The binder covers a mixed surface on a Micrococcales phosphotransferase: one face of a helix, the strand beside it, and loops bearing aromatic and other nonpolar side chains, with charged residues around the margin.

Target sequence: MVEYVEGTLAMDQSPLGNDDLRRVGRMIREIHDASEATVIANPGGWKMLLPAENPDLMCHNDLAPWNLIMGERWVFIDWDGAGPSTRLWDLAYAAQSFGQLVHGQPVAEAAIRLGAFADGYAADDSLRKALPAAMAKRATAMFNLLKSSNETGFQPWAAMYLNGHGDHWRTAAEYVAHNQEAWAHALVQR

Starting binder, a 65-residue minibinder: MKKELKPLFTLTARKKSSPNSIYVVFELLSADSPEEAKEFLEKLKENFEKHGFDAEVSSRWVLEE

Structure prediction before any mutation:
Amino acid sequence: MVEYVEGTLAMDQSPLGNDDLRRVGRMIREIHDASEATVIANPGGWKMLLPAENPDLMCHNDLAPWNLIMGERWVFIDWDGAGPSTRLWDLAYAAQSFGQLVHGQPVAEAAIRLGAFADGYAADDSLRKALPAAMAKRATAMFNLLKSSNETGFQPWAAMYLNGHGDHWRTAAEYVAHNQEAWAHALVQR
Amino acid sequence: MKKELKPLFTLTARKKSSPNSIYVVFELLSADSPEEAKEFLEKLKENFEKHGFDAEVSSRWVLEE
């Protein structure tokens, strides 16, 4: 259950500028630093659709413009998917989504947004080197979840697959994967 | 179909930092060990508090198949 916060969703506003993306990165870093866990209890109660390998902190798992309210204060909403993950796996979704790394976006502009997001998070060198491949893997995993759910009738993902989200994630996964070199250059300071 | 009452543990944490209002929610449905689930969230609460959050662990009973 989410506390009421006045504002509008980031997805319903003009595209976020680079300073806004730095702010989003800082917010996520603050959450991640506070949510580190030395040992994660895994009693079978965590319902992870796209689980990370070797989870070591608690994450939102759906950090995106449709889950950020922007007003006088900014807040992430919709924590229903929150649970064990890694910084890398959570960021792979958030960076791709907030950076608008989707089909049709000019690659050079998307790479600049990705860099601003990573700078705001203060991502270290190890994370920056791993992020391009992780973004591609996570976008592909999202597409595969939707596709397989459609094949089995697993709701609500089956309906989402047919309602345009399958095409969205297929093309996003292709876009991210094909341009990994551009992401790597933007993330690695030269 | 057998349904069982199980405790659902919830950690909520909030940090009022200008210009952001950070609000976090984690829910854990205990399967085998309610004590371990609660203890995990209580330790996580302490870590959030060390980072300047106001945090709370609560529970409620839910029906789960």

The binder's second strand pairs with the target at Trp74 and runs past Ile31, Trp79 and Met58, while the binder's helix lies over the target's Ala34, Ser35 and the following loop. Each mutant is made from the incumbent, the best design so far, and compared with it. All structures and binding effects here come from calculation, not from experiment.

## Position 26 on the second strand

With F26E, predicted affinity falls sharply. The binder's Phe26 rests among the target's Met58, Cys59, Trp79 and Ala82. Glutamate keeps only Trp79 and brings its negative charge near the target's Asp80. The binder also moves, losing its contacts from Pro19 and Asn20 to the target's Arg23. A carboxylate probably suits this nonpolar hollow poorly, and the starting design remains the incumbent.

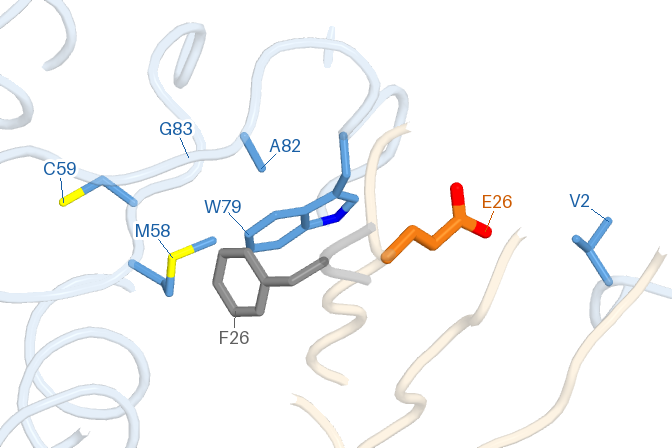
F26E, with the old side chain in gray, the new one in orange, and target residues including Met58, Cys59, Trp79 and Ala82 in blue. In every panel, a dashed line is a polar contact in that particular model; some don't hold up in repeat predictions, and the text doesn't count them.

## Positions 14, 26 and 53

Combining R14S, F26V and F53L makes computed binding go down steeply. Beforehand, the binder's Arg14 pairs with the target's Glu3, Phe26 occupies its hollow, and Phe53 touches the target's Ala34. The mutant cannot be placed reliably, so its contacts are unknown. Removing a charge and shrinking two aromatic side chains could each contribute, and the set is dropped.

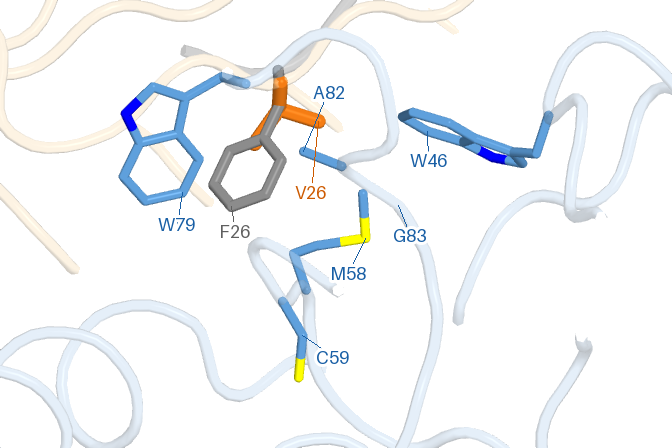
F26V, laid onto the earlier design's pose, near the target's Trp46, Met58, Cys59, Trp79 and Ala82.

## The loop between strands

P19D increases predicted affinity. The binder's Asp19 keeps the backbone hydrogen bond to the target's Arg23 and, while giving up proline's packing there, adds a main-chain bond with the target's Trp74. The binder's Ser17 also bonds through its backbone to the target's Arg73. Proline is rigid and lacks an amide hydrogen, so replacing it plausibly lets the loop pair more fully. This mutant becomes the incumbent.

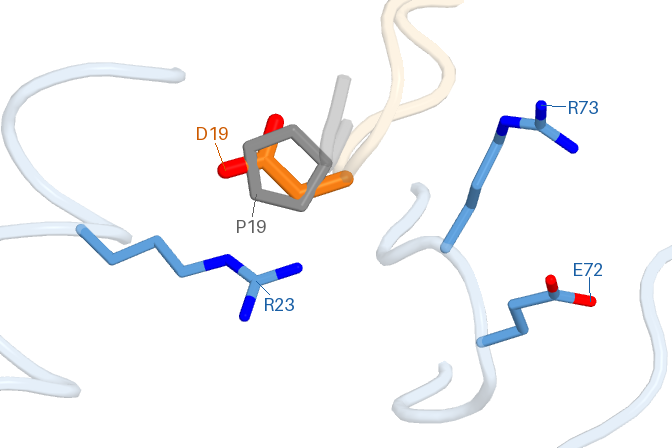
P19D beside the target's Arg23, Glu72 and Arg73.

## Positions 19, 21 and 28

D19G, S21N and L28R together leave predicted affinity about level and are not kept. The binder's Gly19 makes the same backbone bonds as aspartate, supporting the idea that the main chain matters here. Asn21 preserves serine's contacts with the target's Arg73, Trp74 and Val75. Arg28, like leucine, lies against the target's Gly45 and Trp46, presumably using its hydrocarbon stem.

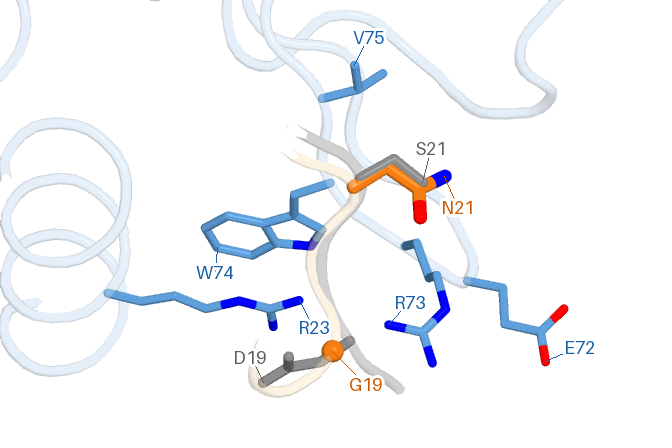
S21N and D19G near the target's Arg23, Arg73, Trp74 and Val75.

## Valine 24

Computed binding holds steady with V24A. The binder's Val24 touches the target's Ile31 and Trp79, whereas alanine reaches only Trp79, and the neighbouring Tyr23 loses its backbone bond to that tryptophan. These losses appear affordable, but the incumbent keeps valine.

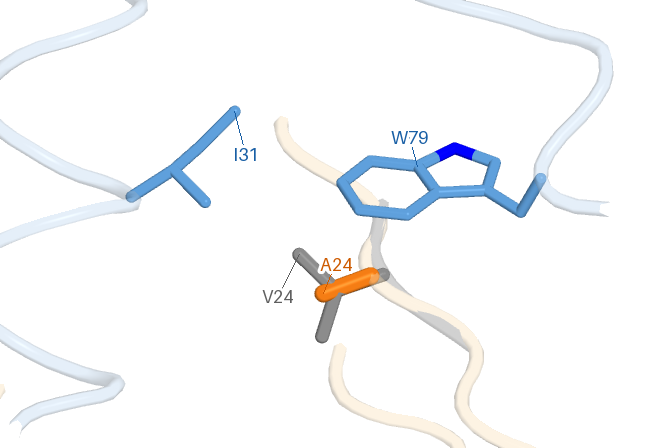
V24A with the target's Ile31 and Trp79.

## Positions 16, 20 and 22

The mutant carrying K16D, N20G and I22L comes out ahead in the prediction. The binder's Lys16 places a positive charge near the target's Arg73, and aspartate turns this likely repulsion into a salt bridge. Gly20 gives up asparagine's hydrogen bond to the target's Arg23 and its packing against Met27, but Leu22 reaches Met27 while retaining Glu30 and Ile31.

Nearby, the binder's Asp19 trades its bond with the target's Trp74 for a salt bridge to Arg26, and Ser21 gains a hydrogen bond to Arg73. Better charge matching is a plausible explanation, though no mutation can be credited alone. All three enter the new incumbent.

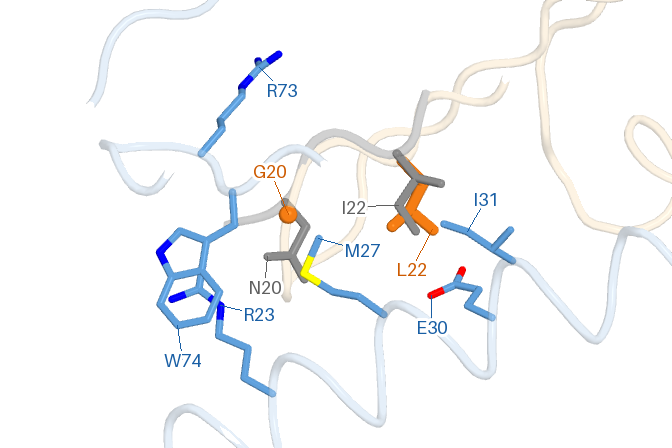
I22L and N20G among the target's Arg23, Met27, Glu30 and Ile31.

## Positions 15, 51 and 53

Under K15R, H51W and F53K, the modelled interface deteriorates severely. The binder's Lys15 forms a salt bridge with the target's Glu30, which arginine only grazes. Trp51 keeps histidine's contact with the target's Ala34 but loses both the packing and the hydrogen bond at Asp33. Lys53 leaves Ala34 without settling elsewhere. Several holds on the target's helix disappear together, so the blame cannot be divided, and the incumbent stands.

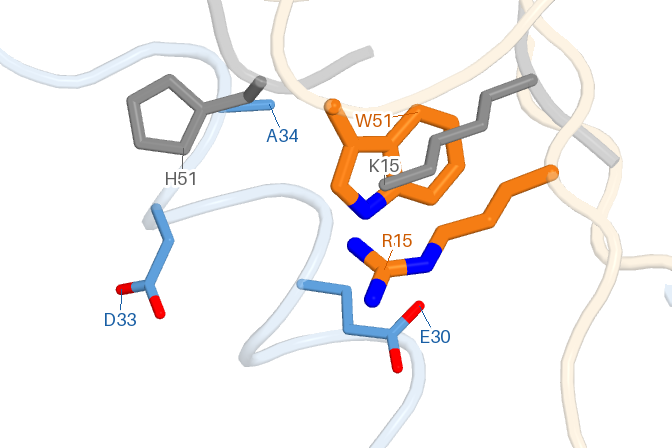
H51W and K15R along the target's Glu30, Asp33 and Ala34.

## Leucine 41 in the helix

L41F makes little difference to predicted affinity. The binder's Leu41 hardly reaches the target's Trp46, while phenylalanine settles against it. The binder's Phe40 meanwhile exchanges the target's Ala37 for Pro43. The extra aromatic contact brings no evident benefit and is not adopted.

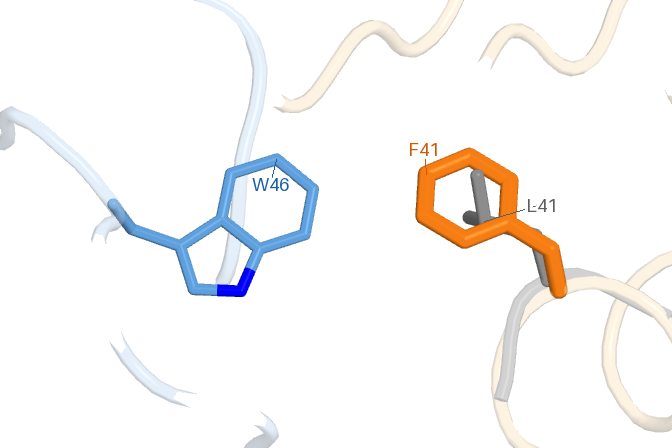
L41F next to the target's Trp46.

## Positions 29, 37 and 53

Predicted affinity decreases greatly with L29M, A37N and F53K, which are discarded. The binder's Met29 loses leucine's faint touch on the target's Gly45, and Asn37 turns a marginal contact with the target's Asn42 into a hydrogen bond. Lys53 swaps the target's Ala34 for a salt bridge to Glu30, while the binder's Asp19 loses its hold on Arg23.

New polar bonds evidently guarantee nothing. Every mutant replacing Phe53 fares much worse, suggesting that the ring supports the interface or the binder's fold, but each carries other mutations too.

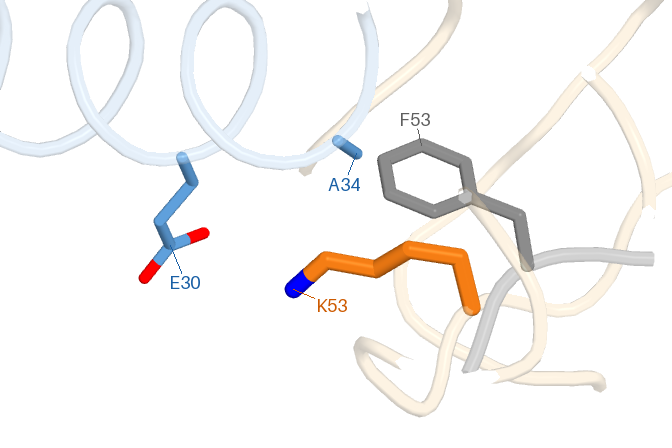
F53K near the target's Glu30 and Ala34.

## Positions 18, 24 and 48

S18P, V24A and F48Y come out even with the incumbent in the prediction and are set aside. The binder's Pro18, like serine, only brushes the target's Arg23, and Ala24 again loses the target's Ile31. Tyr48 retains phenylalanine's packing against the target's Ala34 and Ser35 and adds a hydrogen bond to Ser35. Small gains and losses may cancel, or each may matter little.

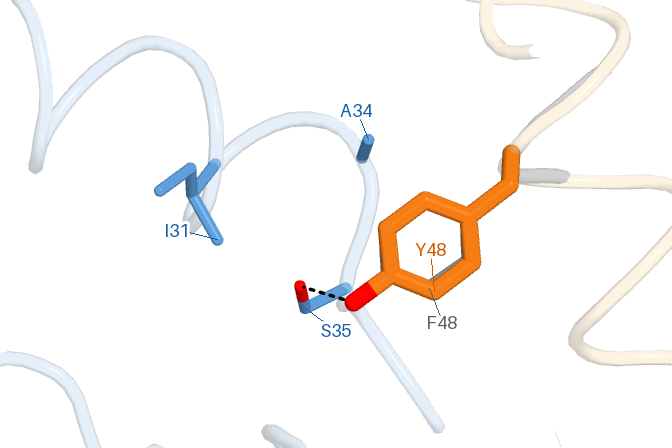
F48Y beside the target's Ile31, Ala34 and Ser35.

## Serine 30

With S30A, computed binding is essentially unchanged. The binder's Ser30 has no lasting partner on the target, and alanine just skims the target's Asn42. This position seems too peripheral for the hydroxyl to matter, and serine stays.

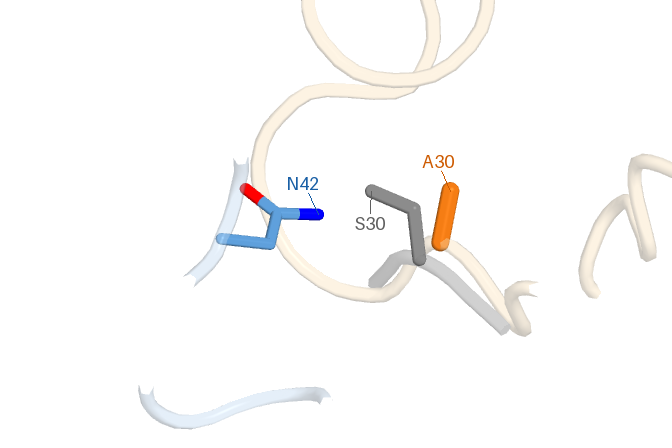
S30A and the target's Asn42.

## Phenylalanine 48

F48Y alone neither raises nor lowers predicted affinity appreciably. The binder's ring still covers the target's Ala34 and Ser35, and the hydroxyl again bonds to Ser35. However, the binder's Leu44 loses that serine and Val24 loses the target's Ile31. The new bond may merely offset these losses and the cost of shedding water. Phenylalanine is retained.

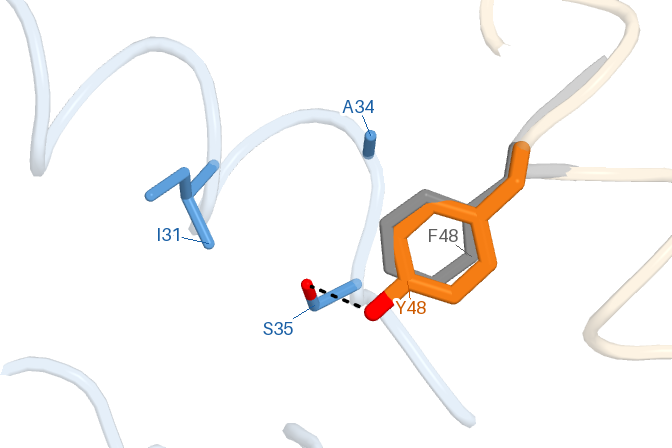
F48Y with the target's Ile31, Ala34 and Ser35.

## Tyrosine 23

The modelled interface is about as good with Y23T as without it. In the incumbent, the binder's Tyr23 bonds to the target's Trp79 through its backbone, which threonine does equally. The aromatic ring thus seems dispensable, although the mutation is not carried forward.

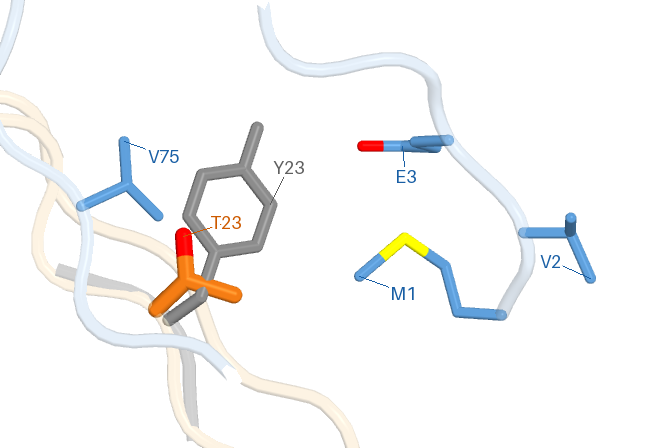
Y23T near the target's Met1, Val2, Glu3 and Val75.

## Serine 17 on the first strand

S17V leaves computed binding where it stands. The binder's Ser17 hydrogen-bonds to the target's Glu30. Valine has no hydroxyl to do so, but its backbone bonds to the target's Arg73. One exposed bond apparently substitutes for another, and the incumbent remains.

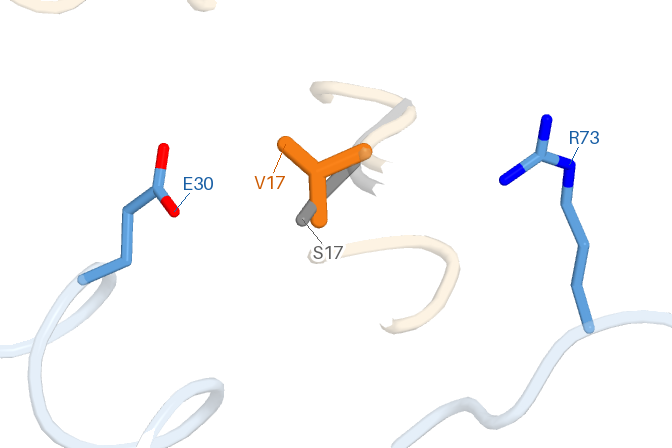
S17V with the target's Glu30 and Arg73.

## Positions 16, 21 and 48

With D16Y, S21P and F48I, the mutant comes out behind in the prediction. The binder's Tyr16 exchanges the salt bridge to the target's Arg73 for a hydrogen bond to Glu3. Pro21 still touches Arg73 but loses serine's hydrogen bond to it and the main-chain pairing with the target's Trp74, as suits a residue without an amide hydrogen. Ile48 leaves the target's Ser35 and scarcely reaches Ala34. Any of these could contribute, and none is kept.

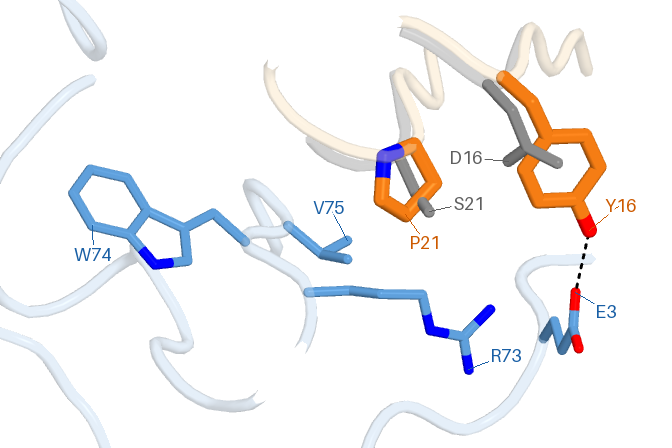
S21P and D16Y near the target's Glu3, Arg73, Trp74 and Val75.

## Positions 23, 41 and 48

Y23T, L41F and F48Y, each neutral alone, also leave predicted affinity flat together. The binder's Thr23 keeps the backbone bond to the target's Trp79, and Tyr48 bonds to the target's Ser35. Phe41 gains the target's Trp46 as the binder's Phe40 loses it, suggesting that contact is redistributed more than added. The incumbent holds.

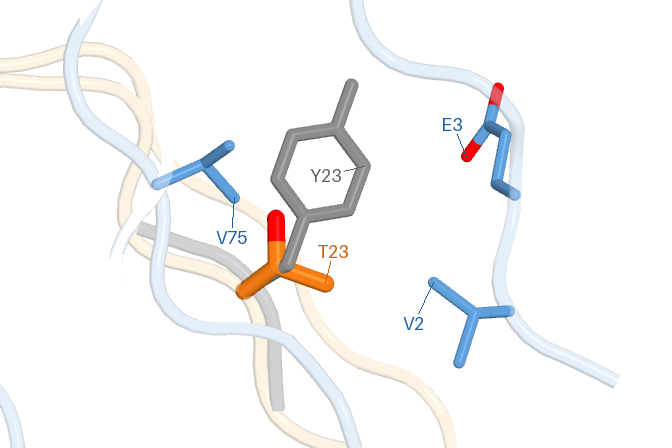
Y23T beside the target's Val2, Glu3 and Val75.

## Asparagine 47

Computed binding shows no real change with N47S. The binder's Asn47 hydrogen-bonds to the target's backbone at Ala34 and Glu36, while the shorter serine reaches only Ala34. The bond to Glu36 appears to be worth little, though asparagine stays.

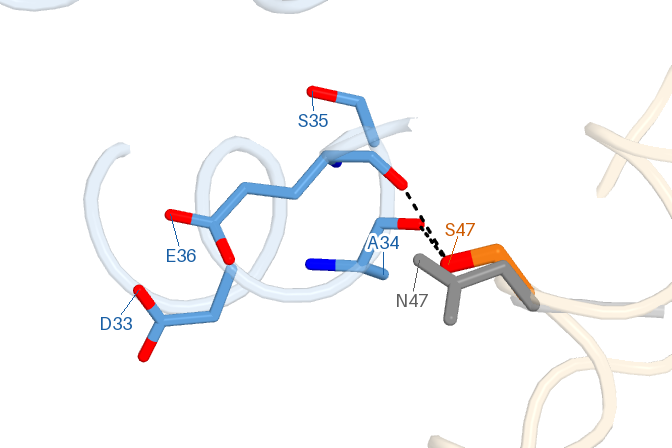
N47S along the target's Asp33, Ala34, Ser35 and Glu36.

## Glutamate 36 of the binder

For E36A, predicted affinity stays much the same. Neither glutamate nor alanine makes a persistent contact with the target, which probably explains the indifference. The incumbent is unchanged.

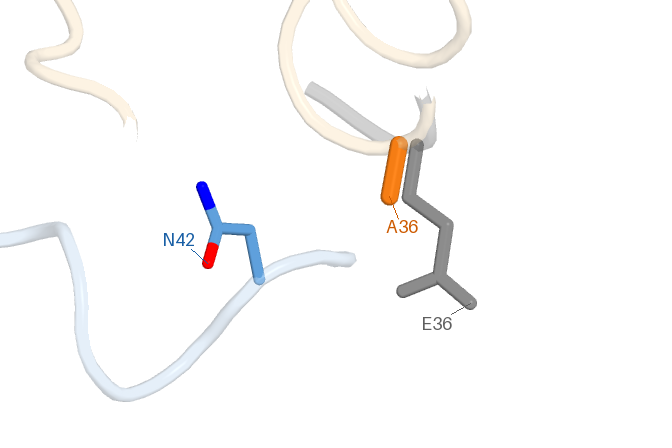
E36A in the vicinity of the target's Asn42.

## The resulting design

The best design overall carries K16D, P19D, N20G and I22L. Its predicted affinity is far above that of the start, and its interface is modelled with confidence.

Final binder: MKKELKPLFTLTARKDSSDGSLYVVFELLSADSPEEAKEFLEKLKENFEKHGFDAEVSSRWVLEE

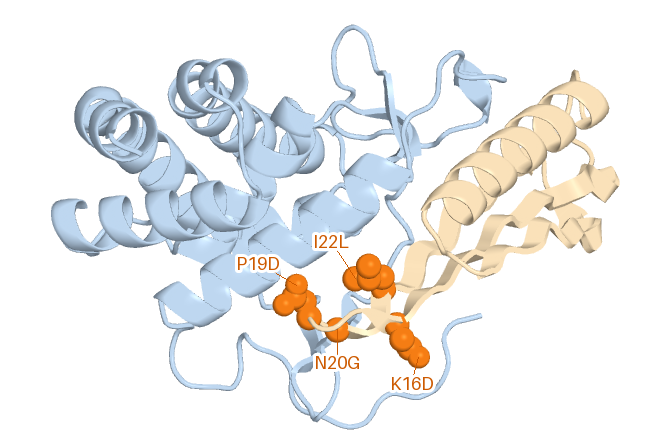
The final complex, with the target pale blue, the binder pale orange, and side chains differing from the start as orange spheres.

## What the target wants

The predictions favor a nonpolar centre. The binder's Phe26 sits among the target's Trp46, Met58, Cys59, Trp79 and Ala82, and making it glutamate is the clearest single cause of lost predicted affinity. The binder's Leu22, Phe40 and Leu44 extend the nonpolar contact, although the last two are untested. Over the target's Ala34, the predictions favor keeping His51, Phe53 and an aromatic ring at binder position 48, with the caveat that the unfavorable replacements all occur in combinations.

At the rim, they favor complementary charges: the binder's Asp16 and Asp19 facing the target's Arg73 and Arg26, and its Lys15 facing Glu30. They also favor a backbone free to hydrogen-bond, which argues against proline at binder position 19 and probably at 21. Binder positions 17, 23, 24, 30, 36, 41 and 47 tolerate the substitutions tried. Adding a ring or a hydrogen bond at the margin earns little in these models, and the chief things to avoid are charge in the nonpolar hollow and stripping contacts from the target's helix.